User: How does a nanobody grip a patch of helix and loop where charged side chains are interspersed with small nonpolar ones? The target is a GntR family transcriptional regulator from Alphaproteobacteria.

Target: MSTRSLKNAGSDGDAHAWANPITKENLGDRAYLALREALMGGQLKPGEKLRLRPMSKRFGISATPMREAFLRLVSLDALALDARGTAMVPELTRAELIEIRNIRLDLEGRAAAAAAVNAPEAQIDALEAMHAQLSRAFEAGDHAQAIDLNTQFHLHLCRAGGMPILLEIVENLWVRCGPLLSHLYDGGNPFRDVHPHVTVIEGLRARDPDVTQRAICHDIEHGGQGLLRHAKAEAEAGARSAAR

Starting nanobody: QVQLVESGGGLVQAGGSLRLSCAVSGRTSSTYAYGWFRQAPGKEREFVATILGLSGYILYADSVKGRFTISRDTAKNMVFLQMNSLKIEDTALYYCAVKLFSNVGSSSNAEAYNYWGQGTQVTVSS

The predicted pose of the binder on its target:
Amino acid sequence: MSTRSLKNAGSDGDAHAWANPITKENLGDRAYLALREALMGGQLKPGEKLRLRPMSKRFGISATPMREAFLRLVSLDALALDARGTAMVPELTRAELIEIRNIRLDLEGRAAAAAAVNAPEAQIDALEAMHAQLSRAFEAGDHAQAIDLNTQFHLHLCRAGGMPILLEIVENLWVRCGPLLSHLYDGGNPFRDVHPHVTVIEGLRARDPDVTQRAICHDIEHGGQGLLRHAKAEAEAGARSAAR
Amino acid sequence: QVQLVESGGGLVQAGGSLRLSCAVSGRTSSTYAYGWFRQAPGKEREFVATILGLSGYILYADSVKGRFTISRDTAKNMVFLQMNSLKIEDTALYYCAVKLFSNVGSSSNAEAYNYWGQGTQVTVSS
């Protein structure tokens, strides 16, 4: 549910008389959402610089709303500014990645257990179709699409848990760690046997919250092991940097 | 309808090993999970291990993880529990069970299981 209350001056002595309706197009909001989706889906790589003019041209908007979207993501720590003020995709340290993973285990695991109890069959069908598409993309060598579908599987599973505040928190974590997912398949398929998503779907169908929770947690812990090694190497390089 | 027959129980010294077998017969097309549970005298039935019918995904109780291994032979419709490094606390009547997709609940919860064997006794001595 989006915001519900575009509220109005309502009564005599309204304490919110300062809040007038916004009459301009929300191009900055649209650019922000598009960038957010790209970050979550691994479409942008760690350290990638997002230059104002090329990106404005890509979106077909002027520099002002483009800058607003960049700065909004910077305020959320989803983007950083370099020394020249250019937006860039942050490079997470190993410690940050481990913290995000541990929080994701707690929250995505809770959502998966709730989804096993509550999700309508149609939502389970959608998850199954999404994983089938992921498998086909990976087999075809389209790792960019497989990475995006992996993100969507996790977020859709969280949505099926019926906890919108939890979902918002998880989405923000994915915005921050999503760019590192560009390396998800650098070492090939992280699972030699049945993919944990298959077990998640099996648990959902059987209304088994314990299996569903453990399967998504297994996916998070073991599917991302290569990412930890990559982040560790970058953290060591960053620690030696003289910060100038 | 599903029928389950356990075998392989017995007396073993602490630190020893046993392998339990469960022969599964009847209609199993709707089977979600195969489980091992145990019940010691005066205690409630306790989850030991489960293996899912489709994915082969496995869960263990914390008390047996690293010591016990659940497995299946799908061609022979058999479920096994390899028990190593046995402790006196492992003494119990061990049950094999089947949970269907249609039955609500966790595969680690005995109440979610539809069909049960009669059990096989495991006794661990010092």

Model: It has to cover the nonpolar surface while finding partners for any charges it buries. Every structure and binding outcome here is computed, and none is measured. Numbering runs sequentially along each chain, without an antibody scheme.

User: What does Y57Q do in the binder's CDR2?

Model: Predicted binding is sharply reduced. Y57 rests against target T199, whereas the mutant cannot be placed reliably. Glutamine probably lacks the broad nonpolar face needed here.

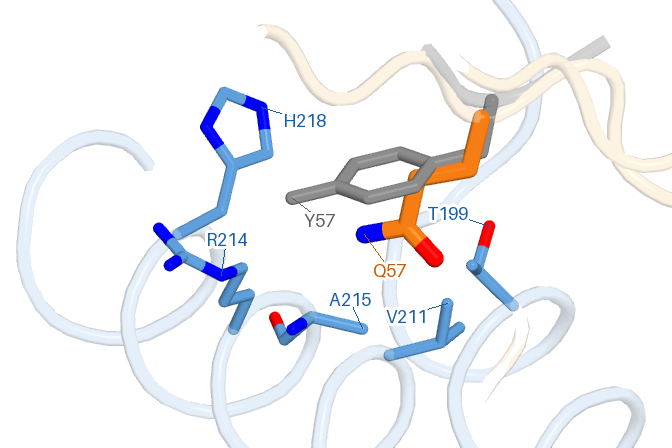
Y57Q overlaid on the parent pose near target T199 and R214, with the old side chain gray, the new one orange and target residues blue. Only one of the repeated predictions is pictured each time, with dashes for its possible hydrogen bonds; the description keeps to bonds found in a majority of the models.

User: And Y32D in CDR1?

Model: It is predicted to diminish binding greatly. Y32 lies against target E202, A206 and D208, hydrogen-bonding to D208. Aspartate leaves the pose uncertain, plausibly because it replaces the ring with a negative charge between acids.

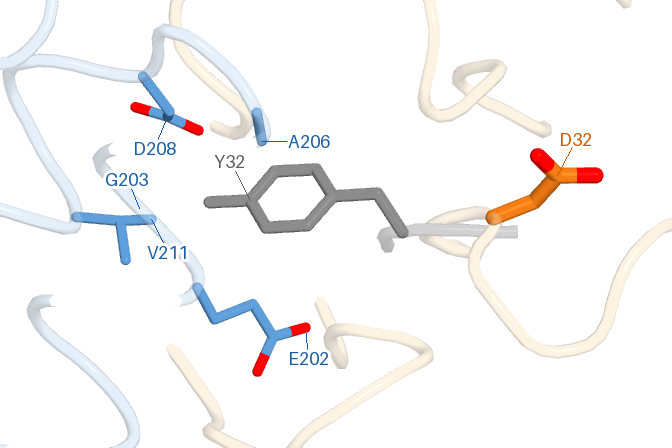
Y32D near target E202, A206 and D208.

User: What about S55Q in CDR2?

Model: Predicted binding is greatly reduced. S55 hydrogen-bonds to target E202 through both backbone and hydroxyl. No dependable pose emerges with glutamine, which may be too long for that arrangement.

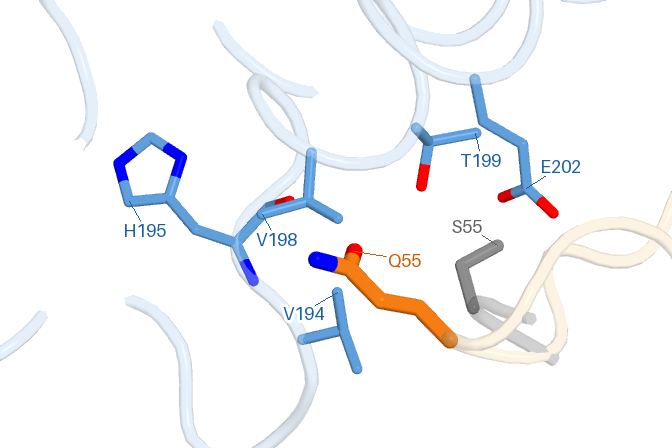
S55Q overlaid on the parent pose near target V194, T199 and E202.

User: Next door, L54K?

Model: This swap is predicted to boost binding and enters the parent sequence. Like leucine, lysine touches target E202 and hydrogen-bonds to it through the backbone. Positive charge may suit the acidic surroundings, but the unchanged contacts don't explain the gain.

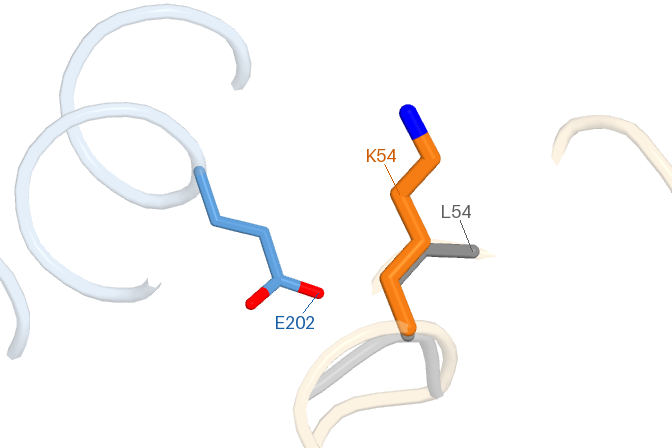
L54K beside target E202.

User: Suppose Y32R comes with L52G in CDR2?

Model: Predicted binding is heavily reduced. In the parent sequence, Y32 meets target E202, A206 and D208, while L52 covers E202 and V211. The mutant has no trustworthy pose. Losing either the ring or the leucine's bulk could be responsible.

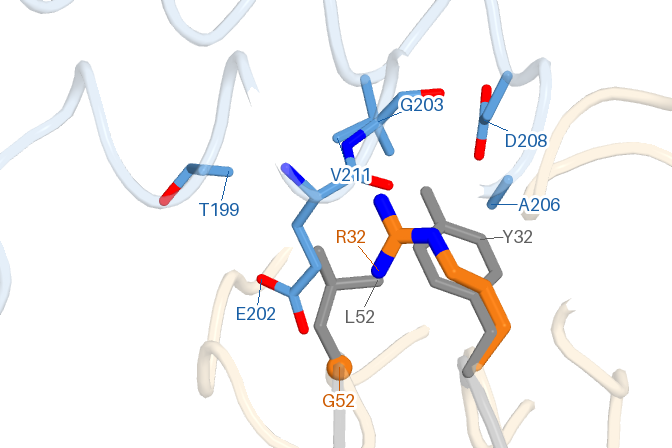
Y32R and L52G overlaid on the parent pose near target E202, D208 and V211.

User: How about L59V in CDR2 with S106D in CDR3?

Model: The pair is predicted to diminish binding severely. L59 leans on target V211 and R214, and S106 hydrogen-bonds to D208; after the swaps, placement is uncertain. Valine may fall short, or aspartate may repel D208, but the effects cannot be separated.

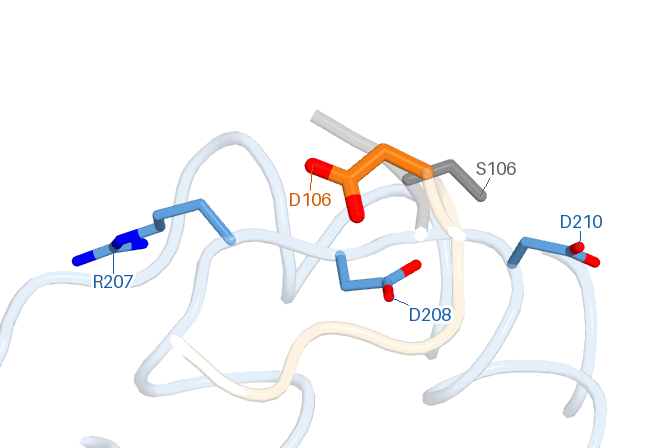
S106D near target R207, D208 and D210.

User: What does Y57W give?

Model: Predicted binding is improved, so W57 is carried forward. Tryptophan keeps tyrosine's contact with target T199 and extends to R214, A215 and H218, probably burying more surface. Binder K54 also gains a salt bridge to target E128.

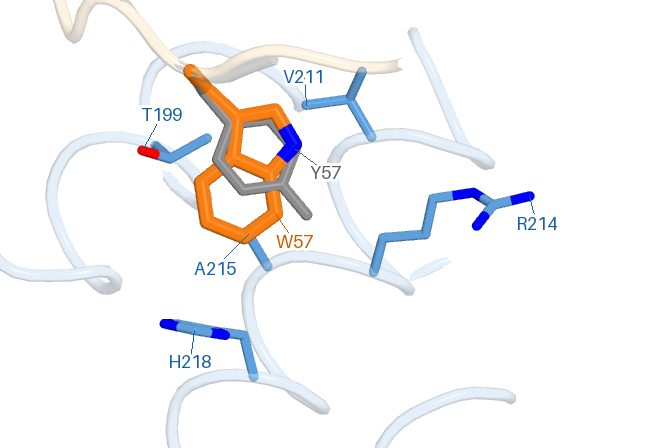
Y57W among target T199, R214, A215 and H218.

User: Then W57F, together with V104S in CDR3?

Model: Predicted binding is improved, and both swaps join the parent sequence. F57 retains target T199, R214 and A215 but lets go of H218. S104 grazes A206 and R207, where valine grazed only R207.

Elsewhere, binder S55 gains contact with target V194, G105 forms a backbone hydrogen bond with R207, and S106 bonds to D210. Binder K54 loses its E128 salt bridge and E202 backbone bond, and S55 loses a bond to T199. Neither swap can be credited alone.

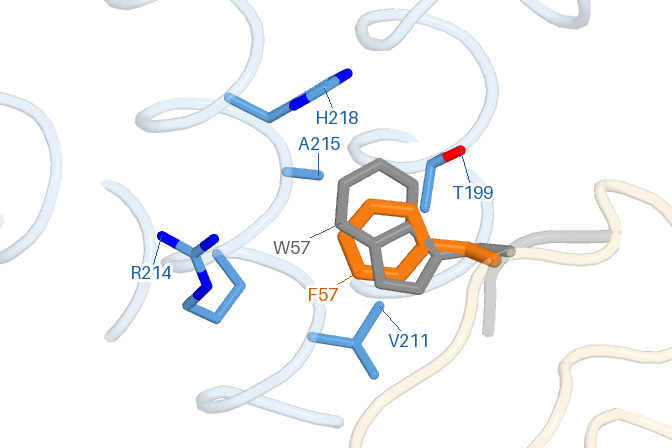
W57F near target T199, R214, A215 and H218.

User: Does S104P matter?

Model: Predicted binding is essentially unchanged, and serine stays. Proline sits against target R207, where serine only brushes A206 and R207, suggesting that the hydroxyl is dispensable.

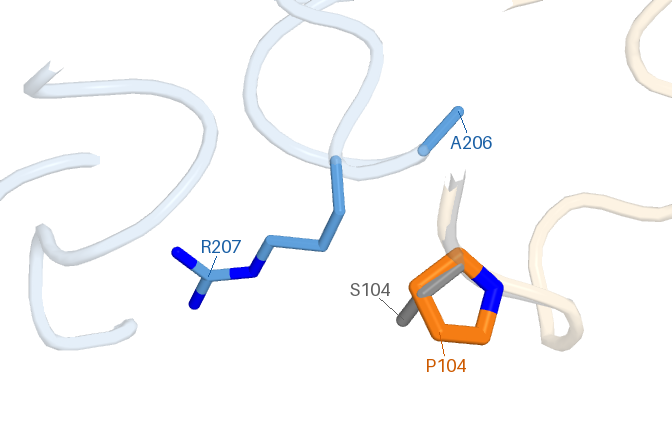
S104P beside target A206 and R207.

User: Further along CDR3, G105Q with S107K?

Model: Together they are predicted to diminish binding greatly. G105 bonds to target R207 backbone to backbone, and S107 bonds to D208 through backbone and hydroxyl. Neither replacement keeps a consistent contact. Binder F101 also loses target R205, and S106 loses D210. Added bulk at either position may unseat the loop.

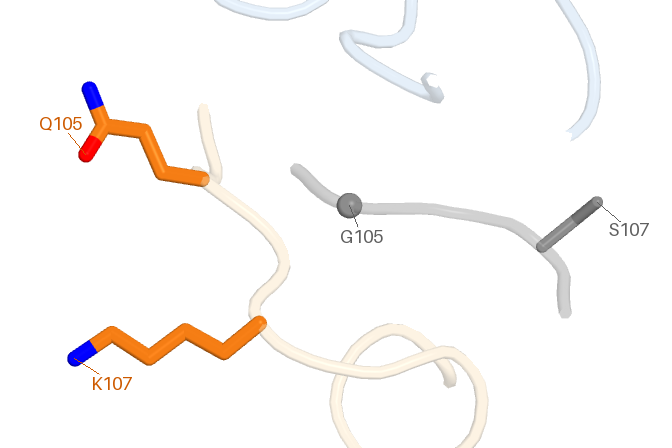
G105Q and S107K with the parent binder overlaid on the new pose, and no target residue close enough to draw.

User: And S107I alone?

Model: Predicted binding is sharply reduced. Serine's hydrogen bonds to target D208 give way to an unresolved pose. Isoleucine is bulkier and has no hydroxyl, likely a poor match for that carboxylate.

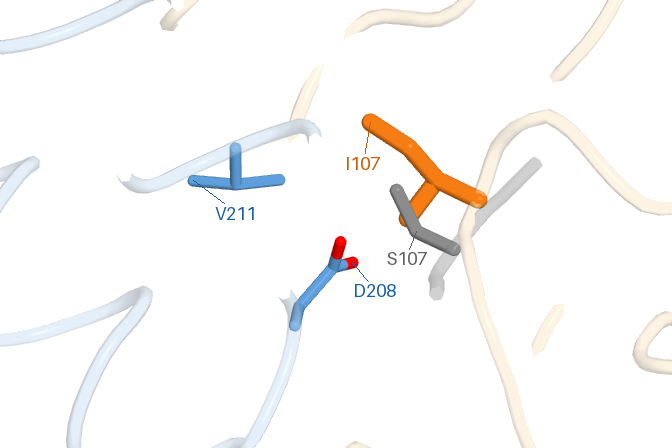
S107I near target D208 and V211.

User: How does S55Q fare in the current parent sequence?

Model: Predicted binding is again greatly reduced. S55 now touches target V194 as well as bonding to E202, and glutamine still yields no credible pose. The space appears to need something small.

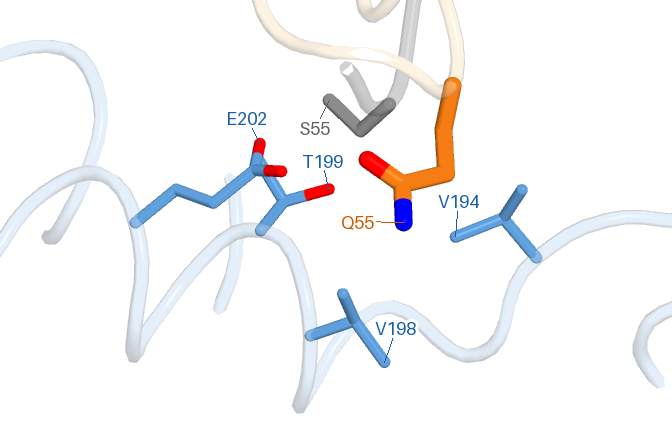
S55Q near target V194, T199 and E202.

User: What happens with F57H?

Model: It is predicted to diminish binding substantially. Histidine keeps target T199 but loses R214 and A215, although binder K54 and F101 regain contacts with E202. Its smaller, more polar ring presumably covers this surface poorly.

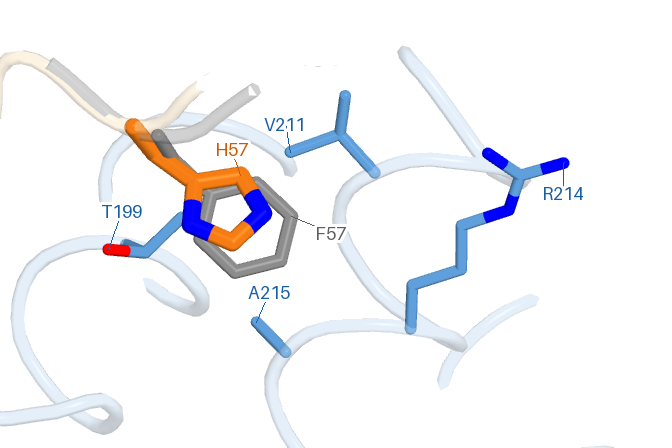
F57H near target T199, R214 and A215.

User: And G105L?

Model: Predicted binding is reduced. Glycine's backbone bond with target R207 becomes a glancing touch. Binder K99 loses its bond to the target's A206 backbone, and F101 loses R205. A side chain here may disturb the loop's fit.

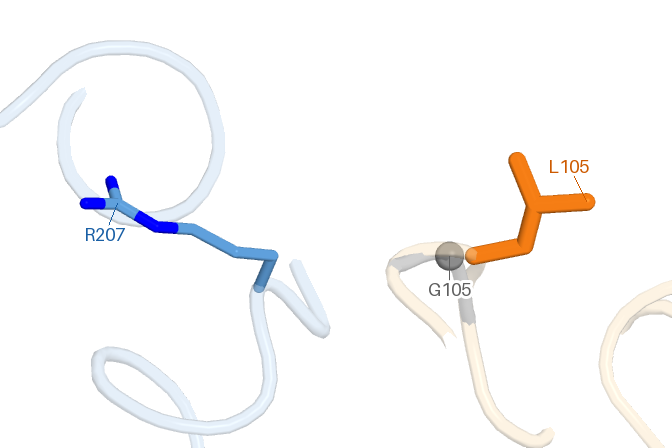
G105L beside target R207.

User: What about F101L in CDR3?

Model: It leaves predicted binding about the same, so phenylalanine remains. Leucine keeps target A206 but loses R205, and binder K99's bond to A206 disappears. Those lost contacts seem inessential by themselves.

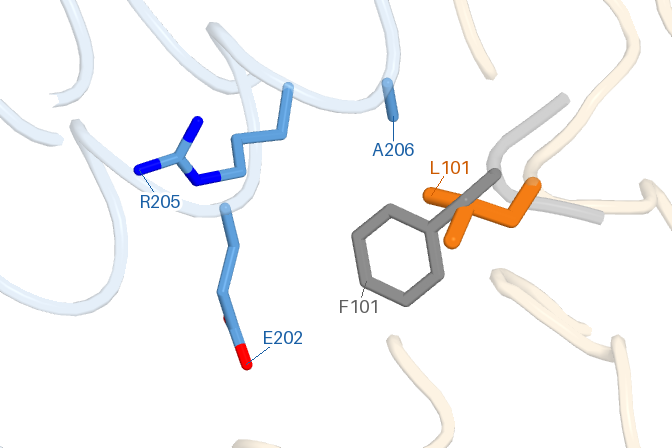
F101L near target E202, R205 and A206.

User: And N103G, in the same loop?

Model: Predicted binding is effectively unchanged, and the swap is not kept. Both residues merely skim target A206, suggesting a peripheral position. Binder S55 regains a hydrogen bond to target T199 without evident benefit.

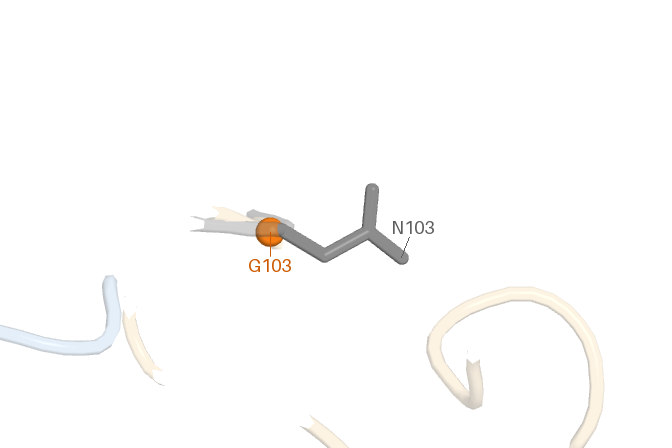
N103G, with no target residue close enough to draw.

User: What does S55I do?

Model: Predicted binding is strongly reduced. Serine's contacts with target V194 and E202 vanish, and isoleucine finds no lasting replacement. The pose shifts, and binder F101 loses target R205. As with glutamine, extra bulk and the missing hydroxyl are likely causes.

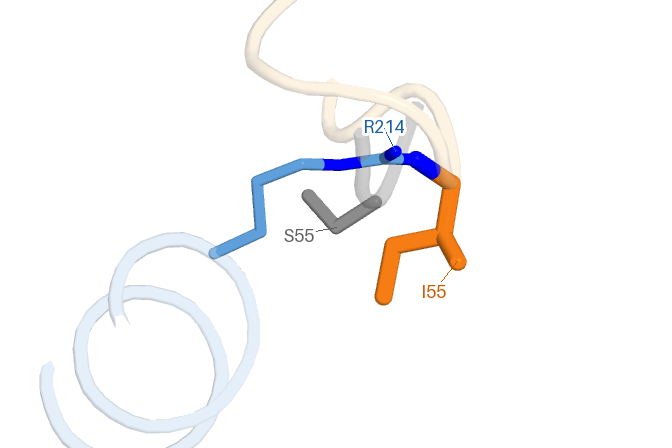
S55I with the parent binder overlaid on the new pose, near target R214.

User: Which design comes out best, and what does this target want?

Model: The best carries L54K, Y57F and V104S relative to the start. Its predicted binding is greatly improved, with a confidently modelled interface.

Final nanobody: QVQLVESGGGLVQAGGSLRLSCAVSGRTSSTYAYGWFRQAPGKEREFVATILGKSGFILYADSVKGRFTISRDTAKNMVFLQMNSLKIEDTALYYCAVKLFSNSGSSSNAEAYNYWGQGTQVTVSS

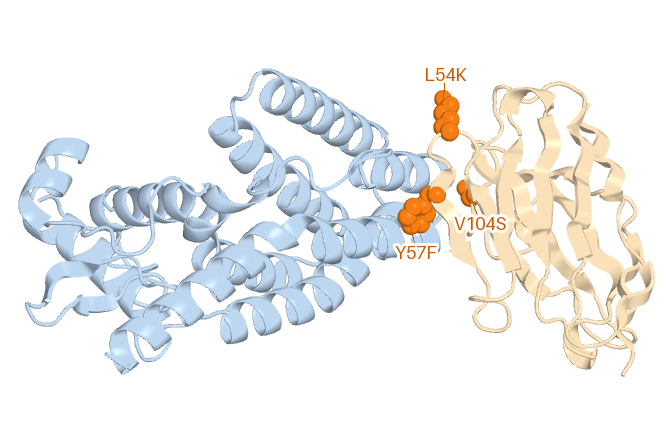
The final complex, with the target pale blue, the binder pale orange and side chains differing from the start as orange spheres.

The predictions favor small hydrogen-bonding residues against the target's acids: binder S55 at E202 and S107 at D208, with S106 and S108 meeting D210. Glycine suits binder position 105, where the backbone pairs with target R207.

They also favor a large, mostly nonpolar ring at binder position 57, phenylalanine or tryptophan, across target T199, R214 and A215, and Y32 against E202, A206 and D208. Binder L52 and L59 cover target V211, though neither is tested alone. Lysine is preferred to leucine at binder position 54, while 101, 103 and 104 tolerate the swaps tried.

On the binder, the predictions argue against bulk at 55, 105 and 107, glutamine or histidine at 57, and trading the ring at 32 for an acid.